Biochemist: The target is a DUF1488 family protein from Bordetella, possibly just one domain of it: MFDETARFSPNPKGVAFAFDDRGGDPCVGWVSVDALAELMGKDLSQSEALAAYEKHFCRIHAIVERKISVSQGSRVFVEDLFGA

The starting binder is a nanobody: QVQLVESGGGSVQAGGSLRLSCAASGSTSSIFAVGWFRQAPGKEREGVAALIKIIGFTYYADSVKGRFTVSLDNAKNTVYLQMNSLKPEDTALYYCAASTKFIYKILSAKEYDYWGQGTQVTVSA

Predicted complex (target, then binder):
Amino acid sequence: MFDETARFSPNPKGVAFAFDDRGGDPCVGWVSVDALAELMGKDLSQSEALAAYEKHFCRIHAIVERKISVSQGSRVFVEDLFGA
Amino acid sequence: QVQLVESGGGSVQAGGSLRLSCAASGSTSSIFAVGWFRQAPGKEREGVAALIKIIGFTYYADSVKGRFTVSLDNAKNTVYLQMNSLKPEDTALYYCAASTKFIYKILSAKEYDYWGQGTQVTVSA
Repeated sequence: MFDETARFSPNPKGVAFAFDDRGGDPCVGWVSVDALAELMGKDLSQSEALAAYEKHFCRIHAIVERKISVSQGSRVFVEDLFGA
Repeated sequence: QVQLVESGGGSVQAGGSLRLSCAASGSTSSIFAVGWFRQAPGKEREGVAALIKIIGFTYYADSVKGRFTVSLDNAKNTVYLQMNSLKPEDTALYYCAASTKFIYKILSAKEYDYWGQGTQVTVSA
């Protein structure tokens, strides 16, 4: 899935992206490079991190929606890949 | 800590334009986001536009899309709100706000830690 809003965000390293929540409010999400690397099974350059985000778009956004529903924010870390 | 000072408010006829300025000082390198908010008498403060500084994202409330533009001058640590095609319903006290931490609801006032004093915008019919 191509997402033209996605940007590499340094310190801490991650990919930031825009989305609207279910109420239509504009939001920012973020996924760590470490989480993207876990999904890809290798270390990632900046451009590879953007590509990994696009490859795993649906899973990352599903995690964000789940975390929002339990008031855990919109950032995705490695531990979020494993259910909690 | 961050200090914010708004300027550029005033009175204008409907259809006119105004440019608001928000000058930031202090620990400005820590700013994650800057937002413009407005409050009309008897109403709750509402998000109008925002900029996520590190990645350059800009967002607008539906009521101002296509009419308002937010921009940043890094050299001056100043964020602008260009307001075009102004309507009487844009009349409000306009505030600049900043967050030094990650926020996810970009137009939610609760997400922002630092606030300016406000600048009045009045649009006459």

Where do they meet?

Structural biologist: Mostly on the target's strands, around Arg7, Ala16 to Ala18, Asp21 and Asp25 to Trp30, with helical Ile68 and the Gly73 to Arg75 loop alongside. The nanobody uses CDR2 and CDR3, and numbering is sequential along each chain, not by an antibody scheme. All structures and effects on binding here are computed, not measured.

Biochemist: With the starting design as the reference, what does I55R in CDR2 do?

Structural biologist: It is predicted to impair binding severely. The binder's Ile55 rests against the target's Arg7, Ser9 and Ala16; with arginine, no reliable complex emerges. A positive charge beside Arg7 may be the trouble.

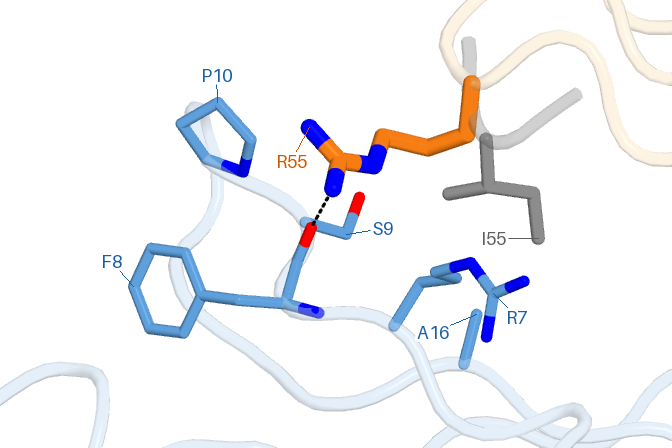
I55R near the target's Arg7, Ser9 and Ala16, with the old side chain gray, the new one orange and target residues blue. Here and below, any dashes link polar atoms that lie close in one sampled model; the text counts only contacts that most of the models share.

Biochemist: And Y104H, in CDR3?

Structural biologist: Computed binding holds level. Histidine keeps the backbone hydrogen bond to the target's Val28 and the contact with Ser74, but loses tyrosine's packing against Cys27 and Ile68. The large ring apparently adds little.

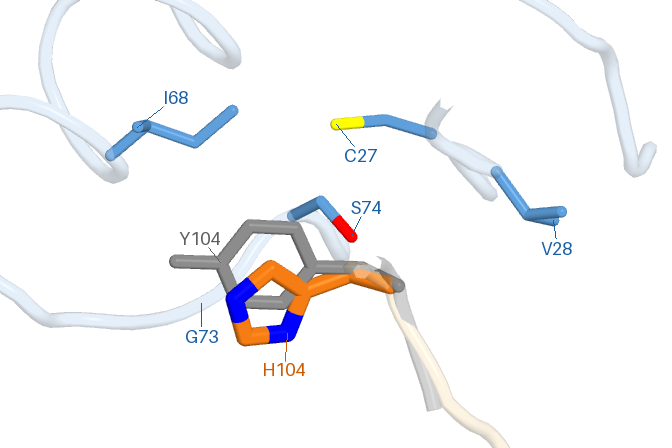
Y104H beside the target's Cys27, Val28, Ile68 and Ser74.

Biochemist: What about Y59M+F102Y+Y104V?

Structural biologist: Computed binding goes down. Met59 adds the target's Ala18, but Tyr102 hydrogen-bonds to Ser74 and leaves the Val28 to Trp30 stretch that phenylalanine covered. Val104 loses Ile68, and the binder's Ile106 loses its backbone bond to Pro26. No single substitution can be blamed.

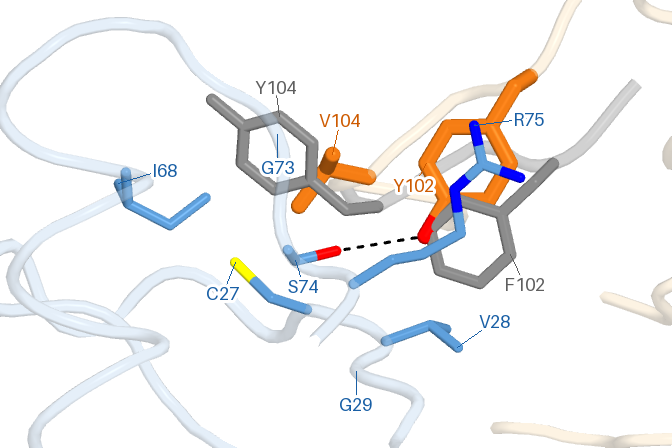
Y104V+F102Y near the target's Val28, Ser74 and Arg75.

Biochemist: How does F102R fare?

Structural biologist: It is predicted to impair binding. The binder's Phe102 lies across the target's Val28, Gly29, Trp30 and Arg75, whereas the arginine variant has no dependable placement. Repulsion from Arg75 is a plausible cause.

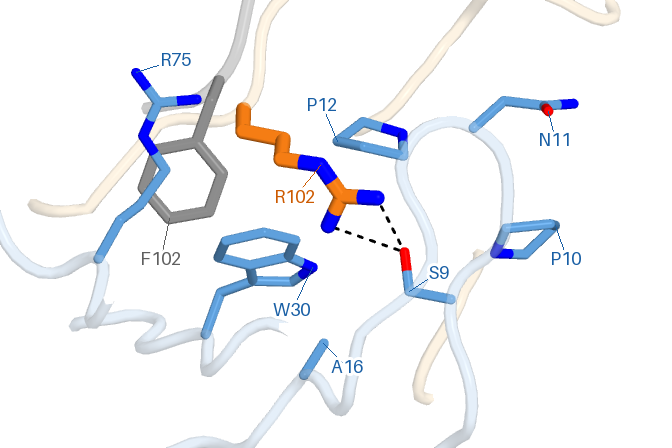
F102R with the target's Trp30 and Arg75.

Biochemist: What happens with I106W, also in CDR3?

Structural biologist: Computed binding goes down. Ile106 contacts the target's Pro26, Cys27 and Val28, and bonds backbone to backbone with Pro26. Tryptophan only leans on Pro26, without that bond, despite some new CDR2 contacts. Its bulk probably keeps the backbones apart.

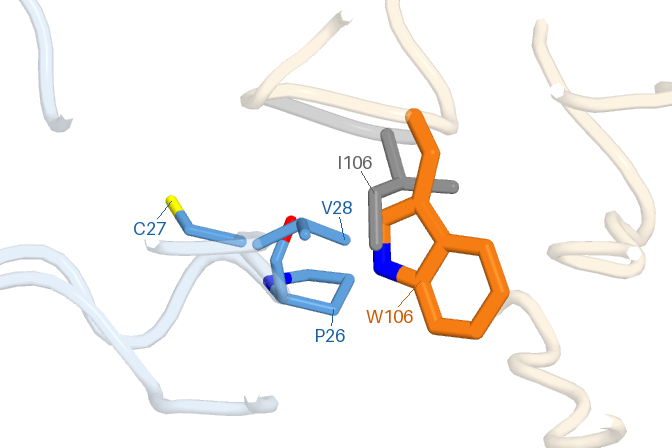
I106W against the target's Pro26, Cys27 and Val28.

Biochemist: And Y59R+Y104I+K105D?

Structural biologist: The combination is predicted to impair binding heavily, and gives no trustworthy complex. The binder's Lys105 forms salt bridges with the target's Asp21 and Asp25, so aspartate there is a suspect, but the substitutions at 59 and 104 could contribute.

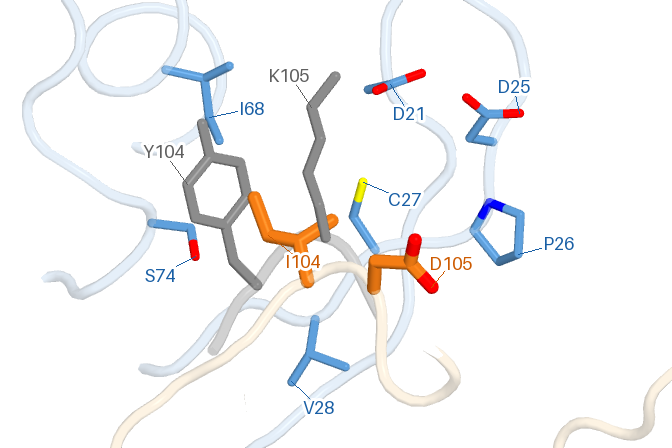
Y104I+K105D near the target's Asp21, Asp25 and Cys27.

Biochemist: What does K105E do alone?

Structural biologist: Computed binding goes down, again without a reliable arrangement. Glutamate replaces a positive charge with a negative one beside the target's Asp21 and Asp25, likely turning attraction into repulsion.

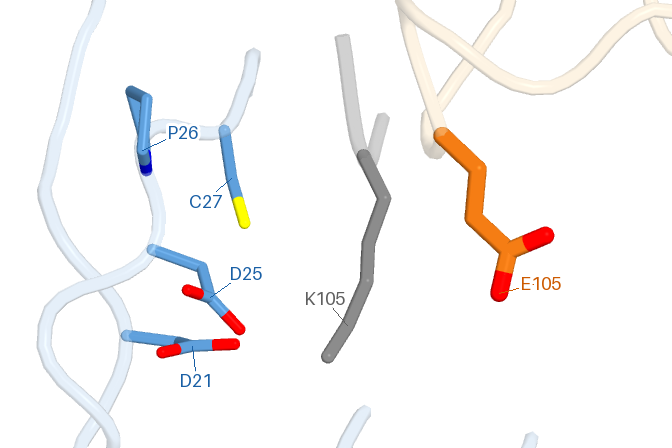
K105E next to the target's Asp21 and Asp25.

Biochemist: And K105F?

Structural biologist: That is predicted to impair binding too. The ring settles against the target's Asp25 and Cys27, but it has no polar group for the carboxylates, so the packing seemingly fails to repay the lost salt bridges.

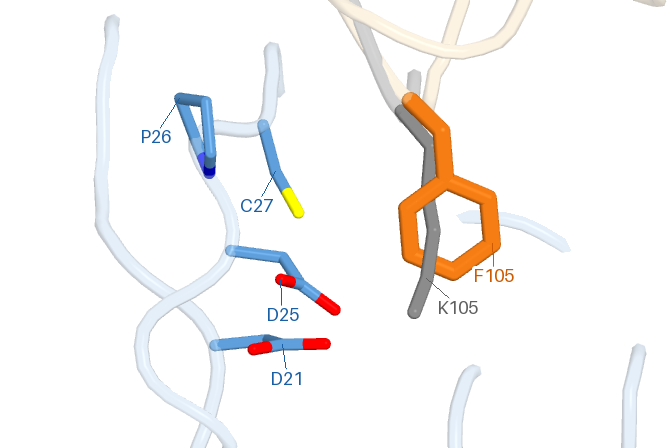
K105F alongside the target's Asp21, Asp25 and Cys27.

Biochemist: What comes of I106V?

Structural biologist: It is predicted to improve binding, and becomes the reference. Valine gives up the target's Cys27 but keeps Pro26, Val28 and the backbone bond. In CDR2, Ile55 gains a backbone hydrogen bond to Arg7, and Phe57 reaches Ala6 and Ala16. The smaller side chain may let both loops seat better.

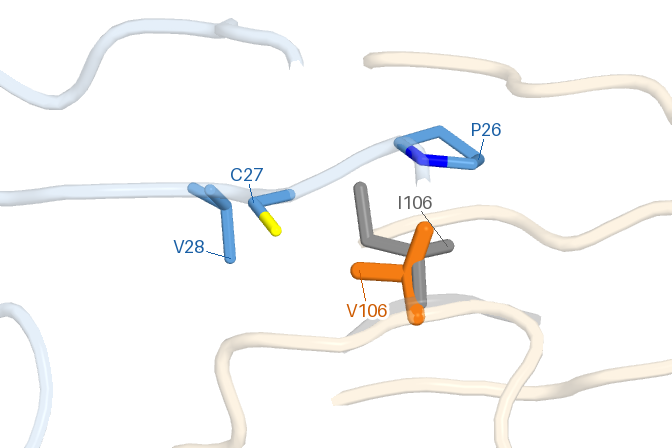
I106V by the target's Pro26, Cys27 and Val28.

Biochemist: On that background, Y104T?

Structural biologist: Computed binding goes up sharply, so this is the new reference. Threonine retains the backbone bond to the target's Val28 and the packing on Cys27 and Ile68, while adding hydrogen bonds to Ser74's side chain and backbone. Its short reach seems to place the hydroxyl where tyrosine could not. The binder's Phe102 also picks up Ser74, although the recent CDR2 links to Arg7's hydrogen-bonding groups and Ala6 lapse.

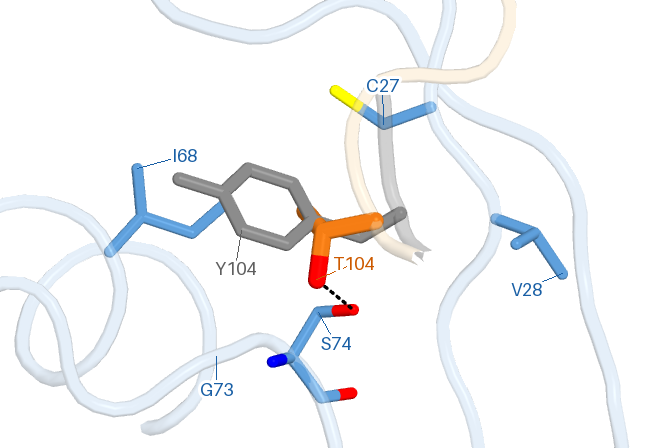
Y104T among the target's Cys27, Val28, Ile68 and Ser74.

Biochemist: How about K105Y?

Structural biologist: Computed binding is about the same, and lysine stays. Tyrosine trades the salt bridges for a hydrogen bond to the target's Asp21, plus packing on Asp21, Asp25 and Cys27. Comparison with phenylalanine suggests that a hydrogen-bond donor can stand in for the charge.

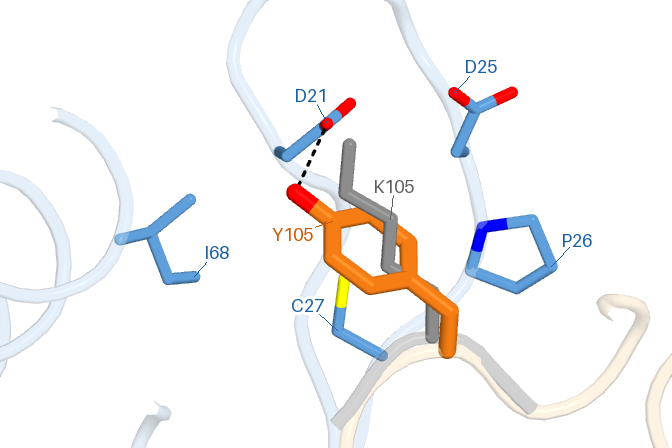
K105Y facing the target's Asp21, Asp25 and Cys27.

Biochemist: What does F102V do?

Structural biologist: Computed binding goes down steeply. Valine keeps only the target's Arg75, losing Val28, Gly29, Trp30 and Ser74. It seems too short to cover that surface and has no polar group to offer instead.

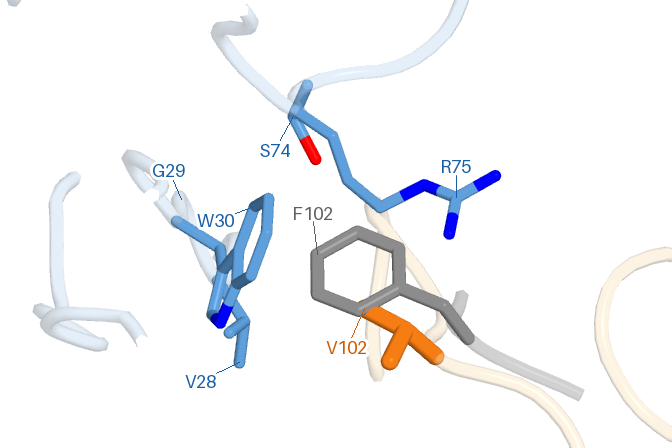
F102V near the target's Val28, Trp30 and Arg75.

Biochemist: And G56D, in CDR2?

Structural biologist: Predicted binding barely moves, so the reference stands. Neither glycine nor aspartate touches the target consistently here, and the neighbors merely reshuffle their contacts.

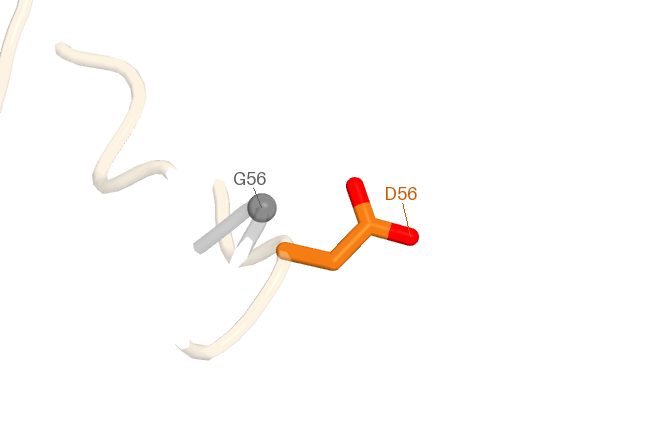
G56D, with no target residue close enough to be drawn.

Biochemist: What about I54L+F102I+T104S?

Structural biologist: This set is predicted to impair binding. Leu54 only grazes the target's Pro10, where isoleucine packed, and Ile102 retains just Arg75. Ser104 keeps threonine's hydrogen bonds but, lacking the methyl group, loses Cys27 and Ile68. Any of these losses could matter.

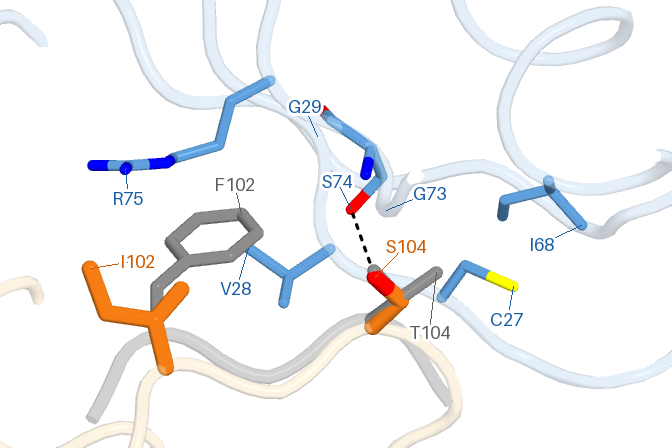
T104S+F102I around the target's Cys27, Ile68, Ser74 and Arg75.

Biochemist: And I55Y+K105W+L107M?

Structural biologist: Computed binding goes up, and all three pass into the reference. Tyr55 makes a backbone hydrogen bond to the target's Arg7 and spreads over Ser9, Ala16 and Val28. Trp105 replaces the salt bridges with a hydrogen bond to Asp21 and packing against Cys27 and Ile68. Met107 touches Pro26, as leucine did. The gain belongs to the set, since none is tested alone.

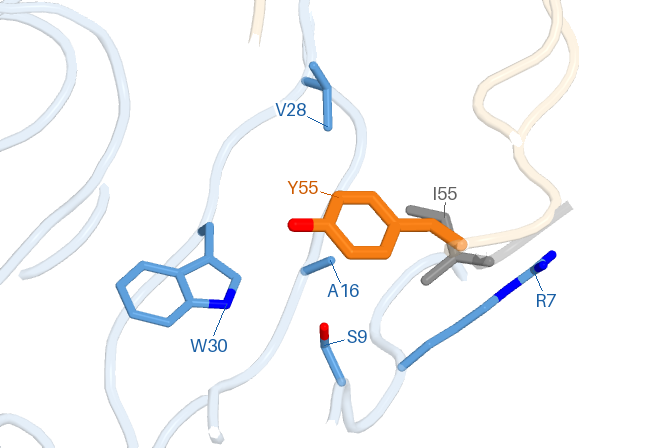
I55Y with the target's Arg7, Ser9, Ala16 and Val28.

Biochemist: How does Y59R fare by itself?

Structural biologist: Computed binding is essentially unchanged, and tyrosine stays. Both residues pack on the target's Ala18 and Pro26 and hydrogen-bond to Cys27's backbone. Arginine adds a salt bridge with Asp20 and a bond to Phe19's backbone, while the binder's Phe102 loses Trp30. Extra polar contacts may simply repay the cost of shedding water.

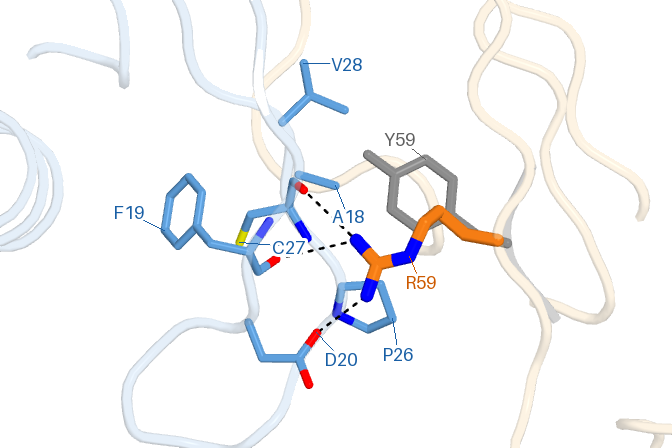
Y59R near the target's Phe19, Asp20, Pro26 and Cys27.

Biochemist: What happens with G56P+F57T+I103V?

Structural biologist: It is predicted to impair binding greatly. In this reference Gly56 donates a backbone hydrogen bond to the target's Arg7, which proline cannot do. Phe57 covers Thr5, Arg7, Ala16 to Ala18 and Val28, whereas threonine makes no lasting contact. Position 103 is marginal either way, and Tyr55 and Tyr59 lose hydrogen bonds. The CDR2 substitutions look responsible, though neither is isolated.

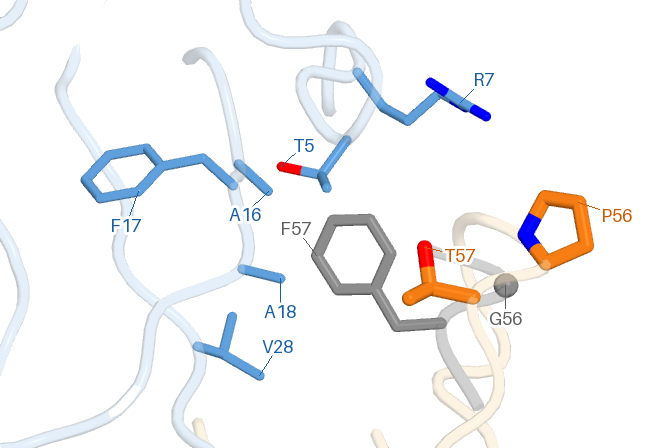
F57T+G56P over the target's Thr5, Arg7, Ala16 and Ala18.

Biochemist: And I54V?

Structural biologist: It makes little difference to computed binding and is not kept. The binder's Ile54 only brushes the target's Ser9, so little is lost when valine falls short of it.

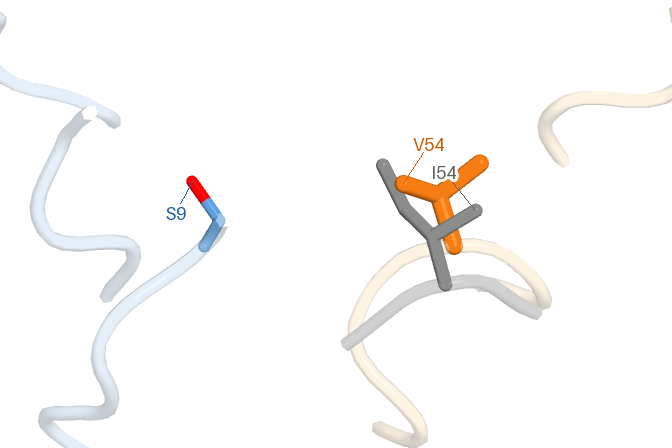
I54V near the target's Ser9.

Biochemist: What does F102D do?

Structural biologist: Computed binding stays about level, and phenylalanine remains. Aspartate keeps only the target's Arg75, much as valine did, so the contacts do not explain the different outcome. Attraction to Arg75 may help, though no salt bridge appears. The binder's Tyr55, absent in the valine trial, also reaches Trp30 and may compensate.

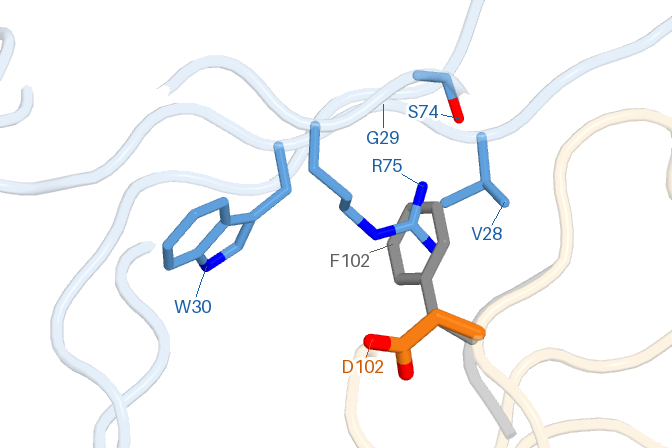
F102D beside the target's Trp30 and Arg75.

Biochemist: Which design is best overall?

Structural biologist: The one carrying I55Y+Y104T+K105W+I106V+L107M, with a confidently modelled interface and far better predicted binding than the start: QVQLVESGGGSVQAGGSLRLSCAASGSTSSIFAVGWFRQAPGKEREGVAALIKIYGFTYYADSVKGRFTVSLDNAKNTVYLQMNSLKPEDTALYYCAASTKFITWVMSAKEYDYWGQGTQVTVSA

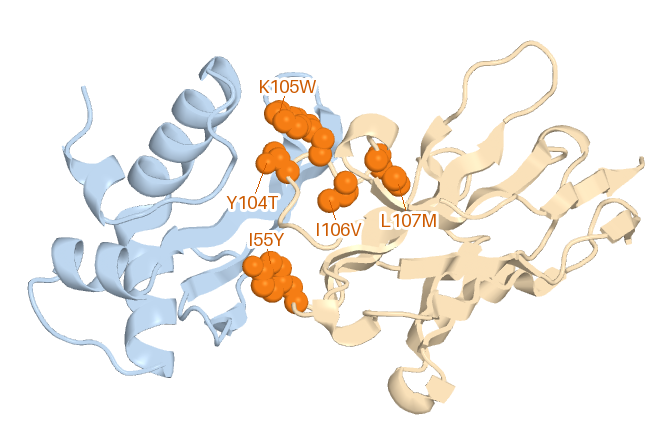
The final complex, with the target pale blue, the binder pale orange and side chains that differ from the start as orange spheres.

Biochemist: So what does this target want from a binder?

Structural biologist: The predictions favor a CDR3 that pairs its backbone with the target's Pro26 to Val28 strand, using compact side chains: valine at 106, and threonine at 104 to hydrogen-bond with Ser74. Position 105 does best with a donor for Asp21, whether lysine, tyrosine or, in combination, tryptophan. Phenylalanine at 102 covers Val28 to Trp30 and Arg75, though aspartate is tolerated in the best design.

In CDR2, the favored arrangement has Tyr55 and Phe57 lying across the target's strands, with the backbone at 55 and 56 bonding to Arg7, although those residues are not tested singly as a source of the gain. Position 59 accepts tyrosine or arginine, and 54 appears to matter little.

The predictions argue against arginine at 55 or 102, near the target's own arginines; valine at 102; an acid or phenylalanine at 105; a bulky tryptophan at 106; and the set that puts proline at 56 and threonine at 57.